# Tuning a nanobody against an ACT domain-containing protein

The surface this nanobody covers is mostly β-strand, bordered by a helix and by loops, and it mixes exposed hydrophobic side chains with serines and charged residues. It belongs to an ACT domain-containing protein from Eubacteriales. All structures and binding effects described here come from computation, not measurement.

Target sequence: MAVKQISVFVENQVGKLAEIADYLNEAGVNIRAFAISDTTDFGILRMIVNDPEKAEEVLLENHISVSIIDVMVVSIPDEQGNFAKIMRALADAGQNIEYAYAFLTPEAGFATVIVRVDDPQKGTDALKTAGIRVLEQGEII

Starting nanobody: QVQLVESGGGLVQVGGSLRLSCVVSGSIEFNHPVGWYRQAPGKRREMVADIFFNGYAEYAGSVKGRFTISRDNAKKTSYLQMNNVKPEDTGVYYCRLNYKKSYWGQGTQVTVSS

Folding the sequences together gives this model.
Amino acid sequence: MAVKQISVFVENQVGKLAEIADYLNEAGVNIRAFAISDTTDFGILRMIVNDPEKAEEVLLENHISVSIIDVMVVSIPDEQGNFAKIMRALADAGQNIEYAYAFLTPEAGFATVIVRVDDPQKGTDALKTAGIRVLEQGEII
Amino acid sequence: QVQLVESGGGLVQVGGSLRLSCVVSGSIEFNHPVGWYRQAPGKRREMVADIFFNGYAEYAGSVKGRFTISRDNAKKTSYLQMNNVKPEDTGVYYCRLNYKKSYWGQGTQVTVSS
């Protein structure tokens, strides 16, 4: 099952990100990765969590606007050239990468990155053919 | 008392276009994401697109560049413009309003023929 990313609409207000982090922490939801995209008028907080259903529930209960999409989570040994190998494999499969970010605390010896591509199934197939591990939602602890 | 009513489904040829509408009625704020999901026979319901109150949208990768979601907040309506449709776009399309809980429409059938 593809990994779910939680996208949170964040108005430009002091303390809003702290509130969101507090809601998730109080609900026992672990944030494994995040990235913030900021525009002139608002921000989008993107997160990978261990329990996306619980995260959505808690955020909606607190009137936080949330959207959920599928992303790829890629785990590879943290060695020279492996990031380039991922990028090349996706490019050779014709996948446009919209954005990418990393886990806060990956497994020791591994780099774990989130990649948003045009076609996650084609991206997953391409990486598996190149011998690169792609995680499923159940592997996000 | 909240209702979501989809319309605009039907038969469309490969490469063609179709526009779906979803009207939300009832005593509810229309300030949370509204989205479109679809379900093909024998498959799980999947996200197609979501749009936030301010017009920022997210899309499934399989439809990005071909489909456009929009919303008219005054009319409590969301639209899904489907361009360059493919056989894999065939399915029942559901409108979802995600406000404290999920509200769903009845679905509208889209069939892409070659």

Residues are numbered sequentially along each chain, not by an antibody scheme. In the starting model, the binder's CDR2 lies across target F9, F42, I44 and S67. CDR1 meets target H63 and S65, while CDR3 reaches the helix bearing target E56 and L60. Each trial mutates the binder and is compared with the baseline, meaning the best design so far.

## Trial 1: E58S/Y59A/K100D

Consider E58S/Y59A/K100D. Relative to the baseline, predicted affinity for the target is sharply lowered.

In the starting CDR2, E58 hydrogen-bonds to target S7 and S67, and Y59 makes a backbone hydrogen bond to target R116. In CDR3, K100 rests against target H63. The variant cannot be placed reliably on the target. Serine may be too short to replace the glutamate, but the lost ring and the reversed charge could also matter. The starting design remains the baseline.

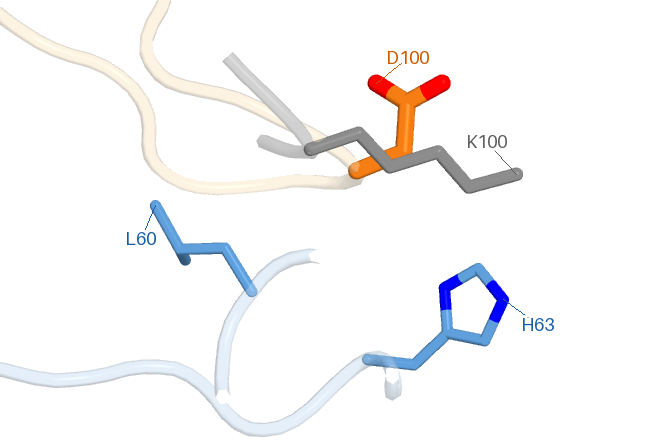
K100D beside target L60 and H63, with the old side chain in gray, the new one in orange and target residues in blue. The close-ups each come from a single predicted structure, whose polar contacts are dashed; the text follows the consensus of the predictions, so the two can differ.

## Trial 2: N54Y

N54Y is predicted to be detrimental to binding, relative to the baseline.

N54 in CDR2 sits against target F9 and F42. An aromatic ring might seem a natural partner for these phenylalanines, yet the tyrosine variant has no dependable binding pose. The site may lack room for it, or the loop may rely on asparagine's ease in forming turns. Asparagine stays.

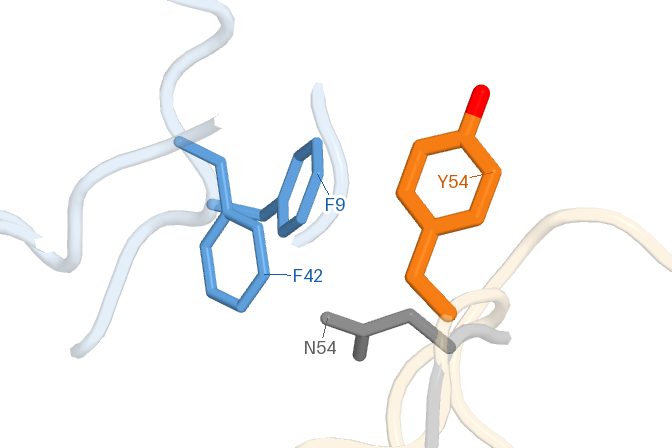
N54Y next to target F9 and F42.

## Trial 3: Y56L/N98S

Carrying Y56L/N98S, the binder forms a modelled interaction far weaker than the baseline's.

Y56 in CDR2 lies against target F42 and I44 and hydrogen-bonds to target R46. N98 in CDR3 hydrogen-bonds to target E56 and touches target L60. No convincing complex emerges for the variant. Leucine lacks tyrosine's ring and hydroxyl, and serine has less reach than asparagine, so either mutation could be responsible. Neither is kept.

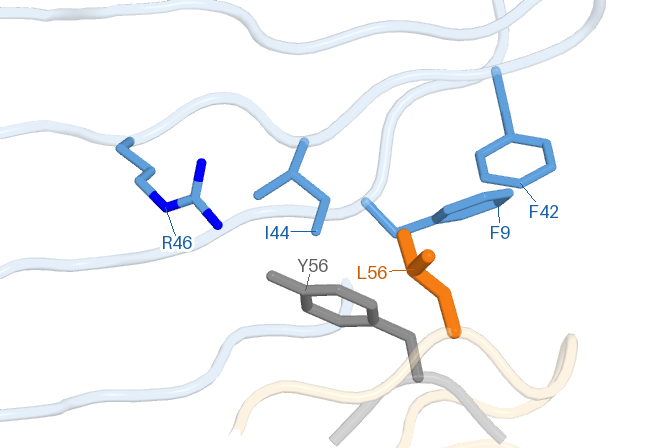
Y56L among target F9, F42, I44 and R46.

## Trial 4: P33A

Consider P33A. Predicted affinity rises above that of the baseline.

P33 in CDR1 leans on target S65, whereas alanine makes a backbone hydrogen bond to that serine. Binder F52 also gains contact with target I44. Proline restricts the backbone and has no amide hydrogen, so replacing it plausibly lets the loop settle better against the target. P33A enters the baseline.

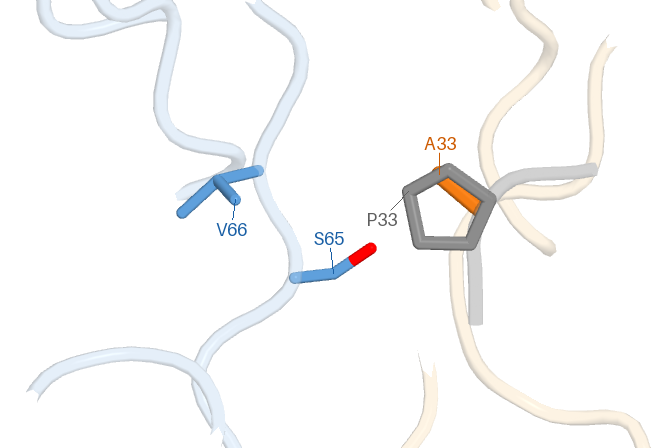
P33A beside target S65 and V66.

## Trial 5: N54F

N54F is expected to hurt binding compared with the new baseline.

Where asparagine touches target F9 and F42, the larger phenylalanine keeps only the contact with F9. Together with N54Y, this suggests that an aromatic ring fits this CDR2 position poorly, with or without a hydroxyl. Matching hydrophobic groups helps only when the geometry lets them meet. The mutation is dropped.

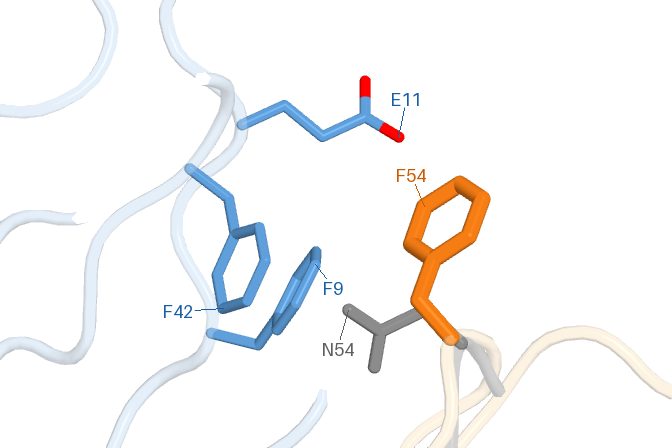
N54F with target F9, E11 and F42.

## Trial 6: F52L/N54L/Y59E

With F52L/N54L/Y59E, the computed interaction is much weaker than the baseline's.

All three mutations fall in CDR2. In the baseline, binder F52 nestles among target F9, I44, S65 and V66, binder N54 meets the target's phenylalanines, and binder Y59 has its backbone bond to target R116. The variant's placement is uncertain. Leucine may fill the space of a flat ring poorly, but this trial cannot separate that from the other changes. The baseline stands.

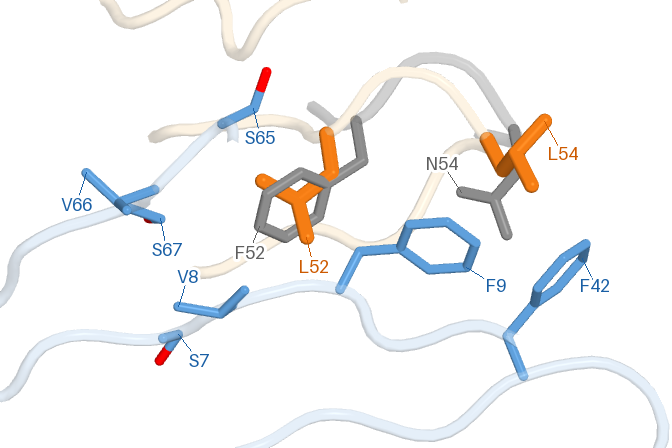
F52L and N54L facing target F9, F42, S65, V66 and S67.

## Trial 7: F52Y/E58R/Y99K

Consider F52Y/E58R/Y99K. Predicted affinity falls far below the baseline.

Binder E58 here hydrogen-bonds to target S7 and forms a salt bridge with target R46, so an arginine could bring like charges together. F52Y adds a hydroxyl to a closely surrounded ring, while Y99 in CDR3 only grazes target H63 before it is mutated. Repulsion and crowding are reasonable guesses, but there is no trustworthy pose to check them against. None of the mutations is retained.

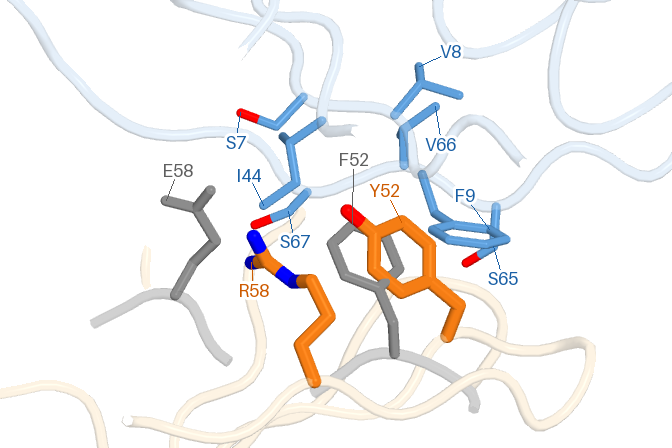
F52Y and E58R near target S7, F9, I44, S65, V66 and S67.

## Trial 8: F52V

F52V is predicted to be highly detrimental relative to the baseline.

This mutation isolates the CDR2 ring that contacts target F9, I44, S65 and V66. With valine, the model finds no well-defined binding mode. Valine is hydrophobic but short and branched near the backbone, so it probably cannot span the same patch. Phenylalanine stays.

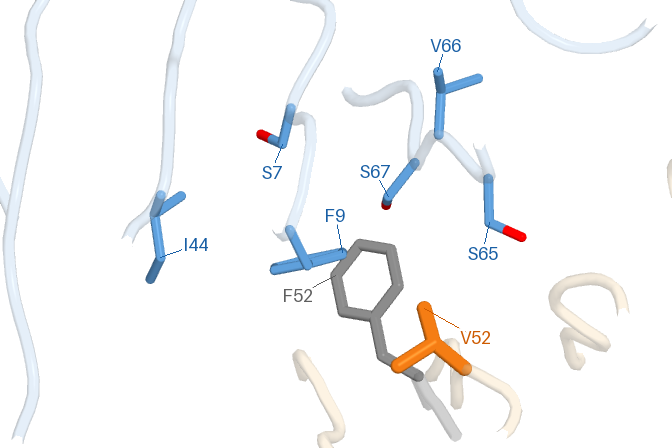
F52V amid target S7, F9, I44, S65, V66 and S67.

## Trial 9: F52M

Carrying F52M, the binder is expected to hold the target far more weakly than the baseline does.

Methionine comes closer to phenylalanine in size and could in principle reach the same target residues, yet this variant also lacks a reliable pose. Hydrophobicity and length appear insufficient, which suggests that the site favors a flat, rigid ring. The baseline is unchanged.

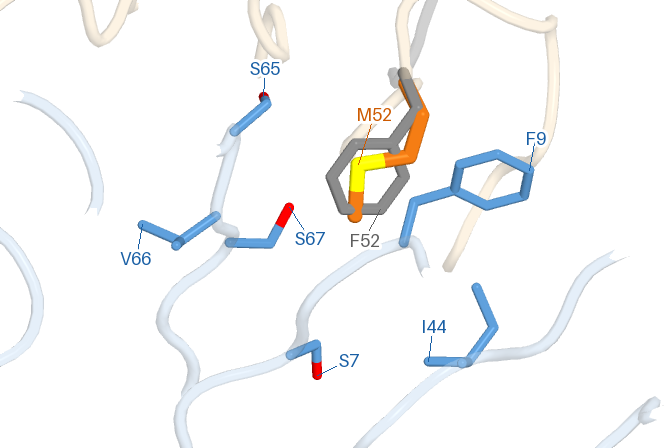
F52M amid target S7, F9, I44, S65, V66 and S67.

## Trial 10: H32D/N98R/K100G

Consider H32D/N98R/K100G. Relative to the baseline, predicted affinity is greatly raised.

In CDR1, H32 rests on target H63, whereas the new aspartate touches target S65 and hydrogen-bonds to it. In CDR3, R98 keeps asparagine's contact with target L60 but exchanges the hydrogen bond to target E56 for one to the backbone of target V66. Binder G100 gives up lysine's packing against target H63 and only skims that residue and the helix. Meanwhile binder Y99 settles onto target H63, and binder A33 loses its backbone bond to target S65.

Aspartate is a good acceptor for a serine hydroxyl, arginine can reach a distant backbone, and glycine may let the loop rearrange. Any of these could contribute, and all three mutations are carried forward.

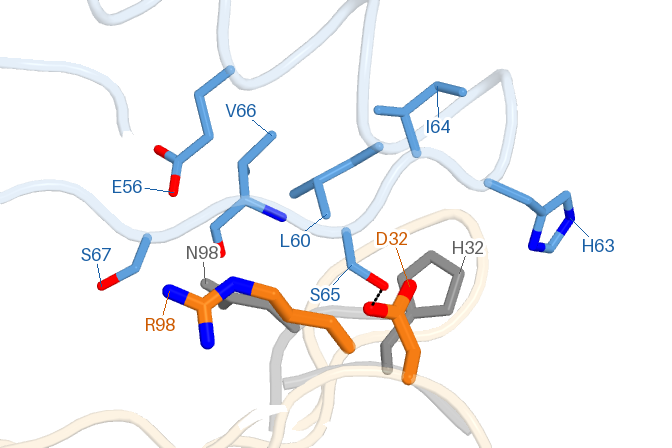
N98R and H32D with target E56, L60, H63, S65 and V66.

## Trial 11: N54A/R98G

N54A/R98G is expected to be very damaging to binding, relative to the updated baseline.

In CDR2, alanine preserves asparagine's contact with target F9. In CDR3, glycine loses arginine's bond to the target V66 backbone and scarcely reaches target L60. Binder D32 also stops packing against target S65. New contacts appear without making up the difference: binder G100 forms backbone hydrogen bonds with target L60 and E61, and binder R44 touches target M1. Losing the arginine looks the likelier cause, although neither mutation is tested alone. Both are discarded.

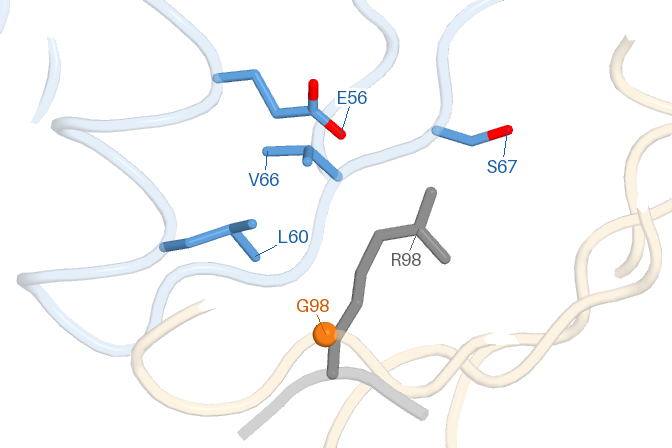
R98G near target E56, L60, V66 and S67.

## Trial 12: G100I

With G100I, the modelled interaction is weaker than the baseline's.

Glycine at this CDR3 position brushes target L60, E61 and H63, while isoleucine, for all its bulk, only grazes L60. Binder Y99 comes off target H63, binder R98 loses its bond to target V66, and binder D32 loses its packing on target S65. Binder F52, E58 and R98 gain contacts with target S67, apparently too little to compensate. A branched side chain may shift the loop and displace its neighbors. Glycine stays.

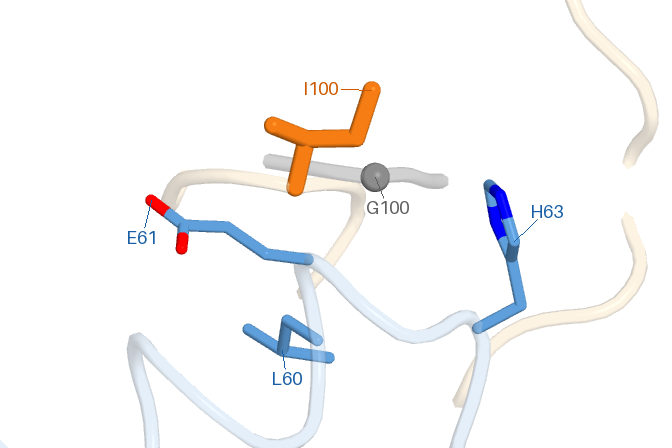
G100I beside target L60, E61 and H63.

## Trial 13: D32T

Consider D32T. Predicted affinity is about level with the baseline.

Threonine in CDR1 still touches target S65 but lacks aspartate's hydrogen bond, while binder A33 regains its backbone bond to that serine. Binder E58 adds a hydrogen bond to target S67, and binder R98 trades its bond to target V66 for packing. These exchanges seem to cancel, suggesting that a negative charge is not essential here. The baseline keeps aspartate.

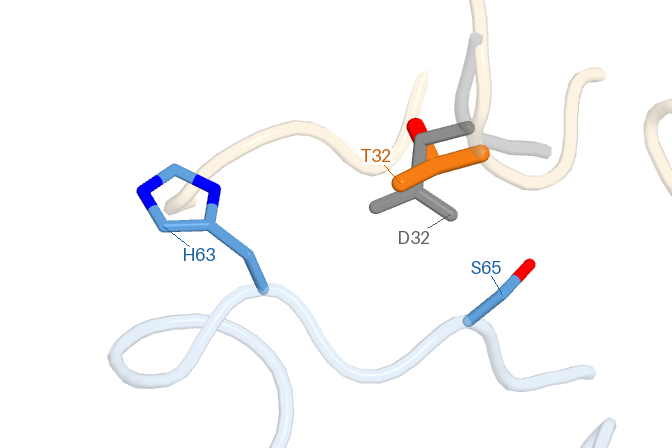
D32T next to target H63 and S65.

## Trial 14: F52N

F52N is predicted to be severely detrimental compared with the baseline.

The CDR2 phenylalanine now lies against target F9, S65 and V66, and with asparagine no credible pose is found. Despite the nearby serines, a small polar amide seems no better a substitute for the ring than valine or methionine. The mutation is rejected.

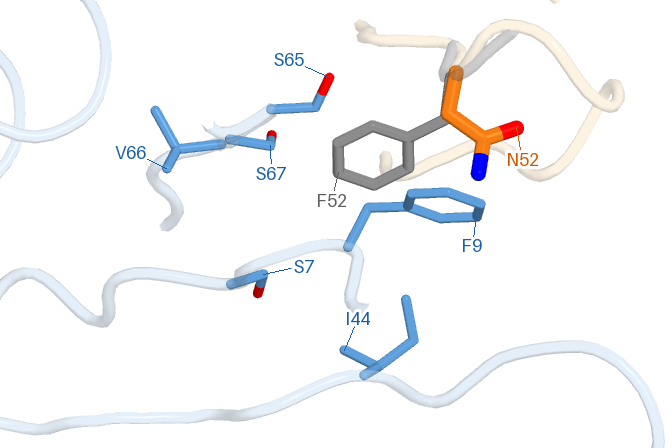
F52N, laid onto the earlier design's pose, with target S7, F9, I44, S65, V66 and S67.

## Trial 15: A33V/Y99K

Carrying A33V/Y99K, the binder forms a predicted interaction stronger than the baseline's.

In CDR1, alanine only brushes target S65 and V66, whereas valine sits against S65. In CDR3, tyrosine's contact with target H63 disappears, and lysine finds no lasting partner. Binder F52 and E58 gain contacts with target S67, while E58 loses its salt bridge to target R46 and binder R98 its bond to the target V66 backbone.

Valine may fill a small gap without proline's backbone constraint, and lysine may suit an exposed position, but their effects cannot be separated. Both are kept.

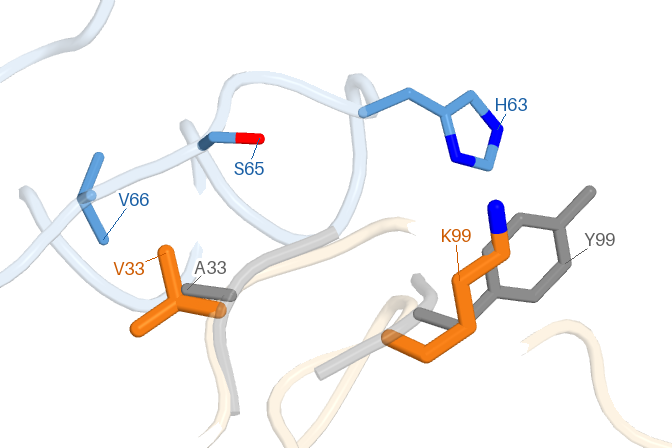
A33V and Y99K with target H63, S65 and V66.

## The final design

The best design carries H32D/P33V/N98R/Y99K/K100G and is predicted to bind far better than the starting nanobody, with a confidently modelled interface.

Final sequence: QVQLVESGGGLVQVGGSLRLSCVVSGSIEFNDVVGWYRQAPGKRREMVADIFFNGYAEYAGSVKGRFTISRDNAKKTSYLQMNNVKPEDTGVYYCRLRKGKSYWGQGTQVTVSS

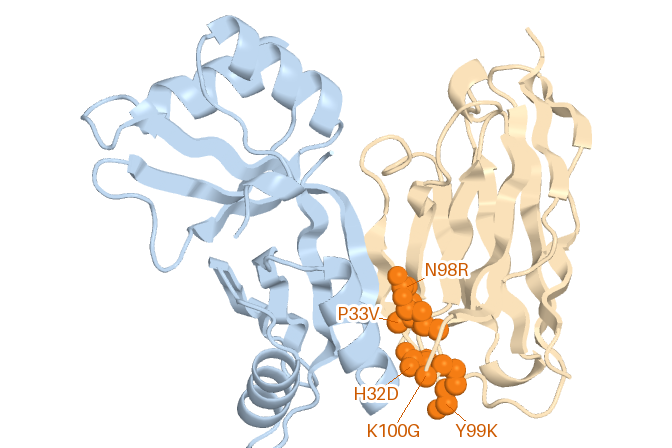
The final complex, with the target in pale blue, the binder in pale orange and side chains that differ from the start as orange spheres.

## What this target wants from a binder

The predictions favor keeping CDR2 intact. Binder F52 covers target F9 and S65 to S67, Y56 pairs hydrophobic contact with a hydrogen bond to target R46, and the acidic D50 and E58 bond to target serines. Framework contacts, including binder M47 with target I69 and binder K64 with target E98, persist but are untested.

The predicted gains lie in CDR1 and CDR3. Opposite target S65, the models favor aspartate or threonine at binder position 32 and alanine or valine over proline at 33. Toward the helix, they favor arginine at 98, which in the final model lies against target L60 and V66 and joins binder R96 in salt-bridging to target E56. Lysine is accommodated at binder position 99, and glycine is preferred to isoleucine at 100.

Above all, the predictions argue against replacing binder F52, and also against an aromatic ring at 54. Changing binder Y56, E58, Y59 or R98 looks risky too, although that evidence comes only from combined mutations.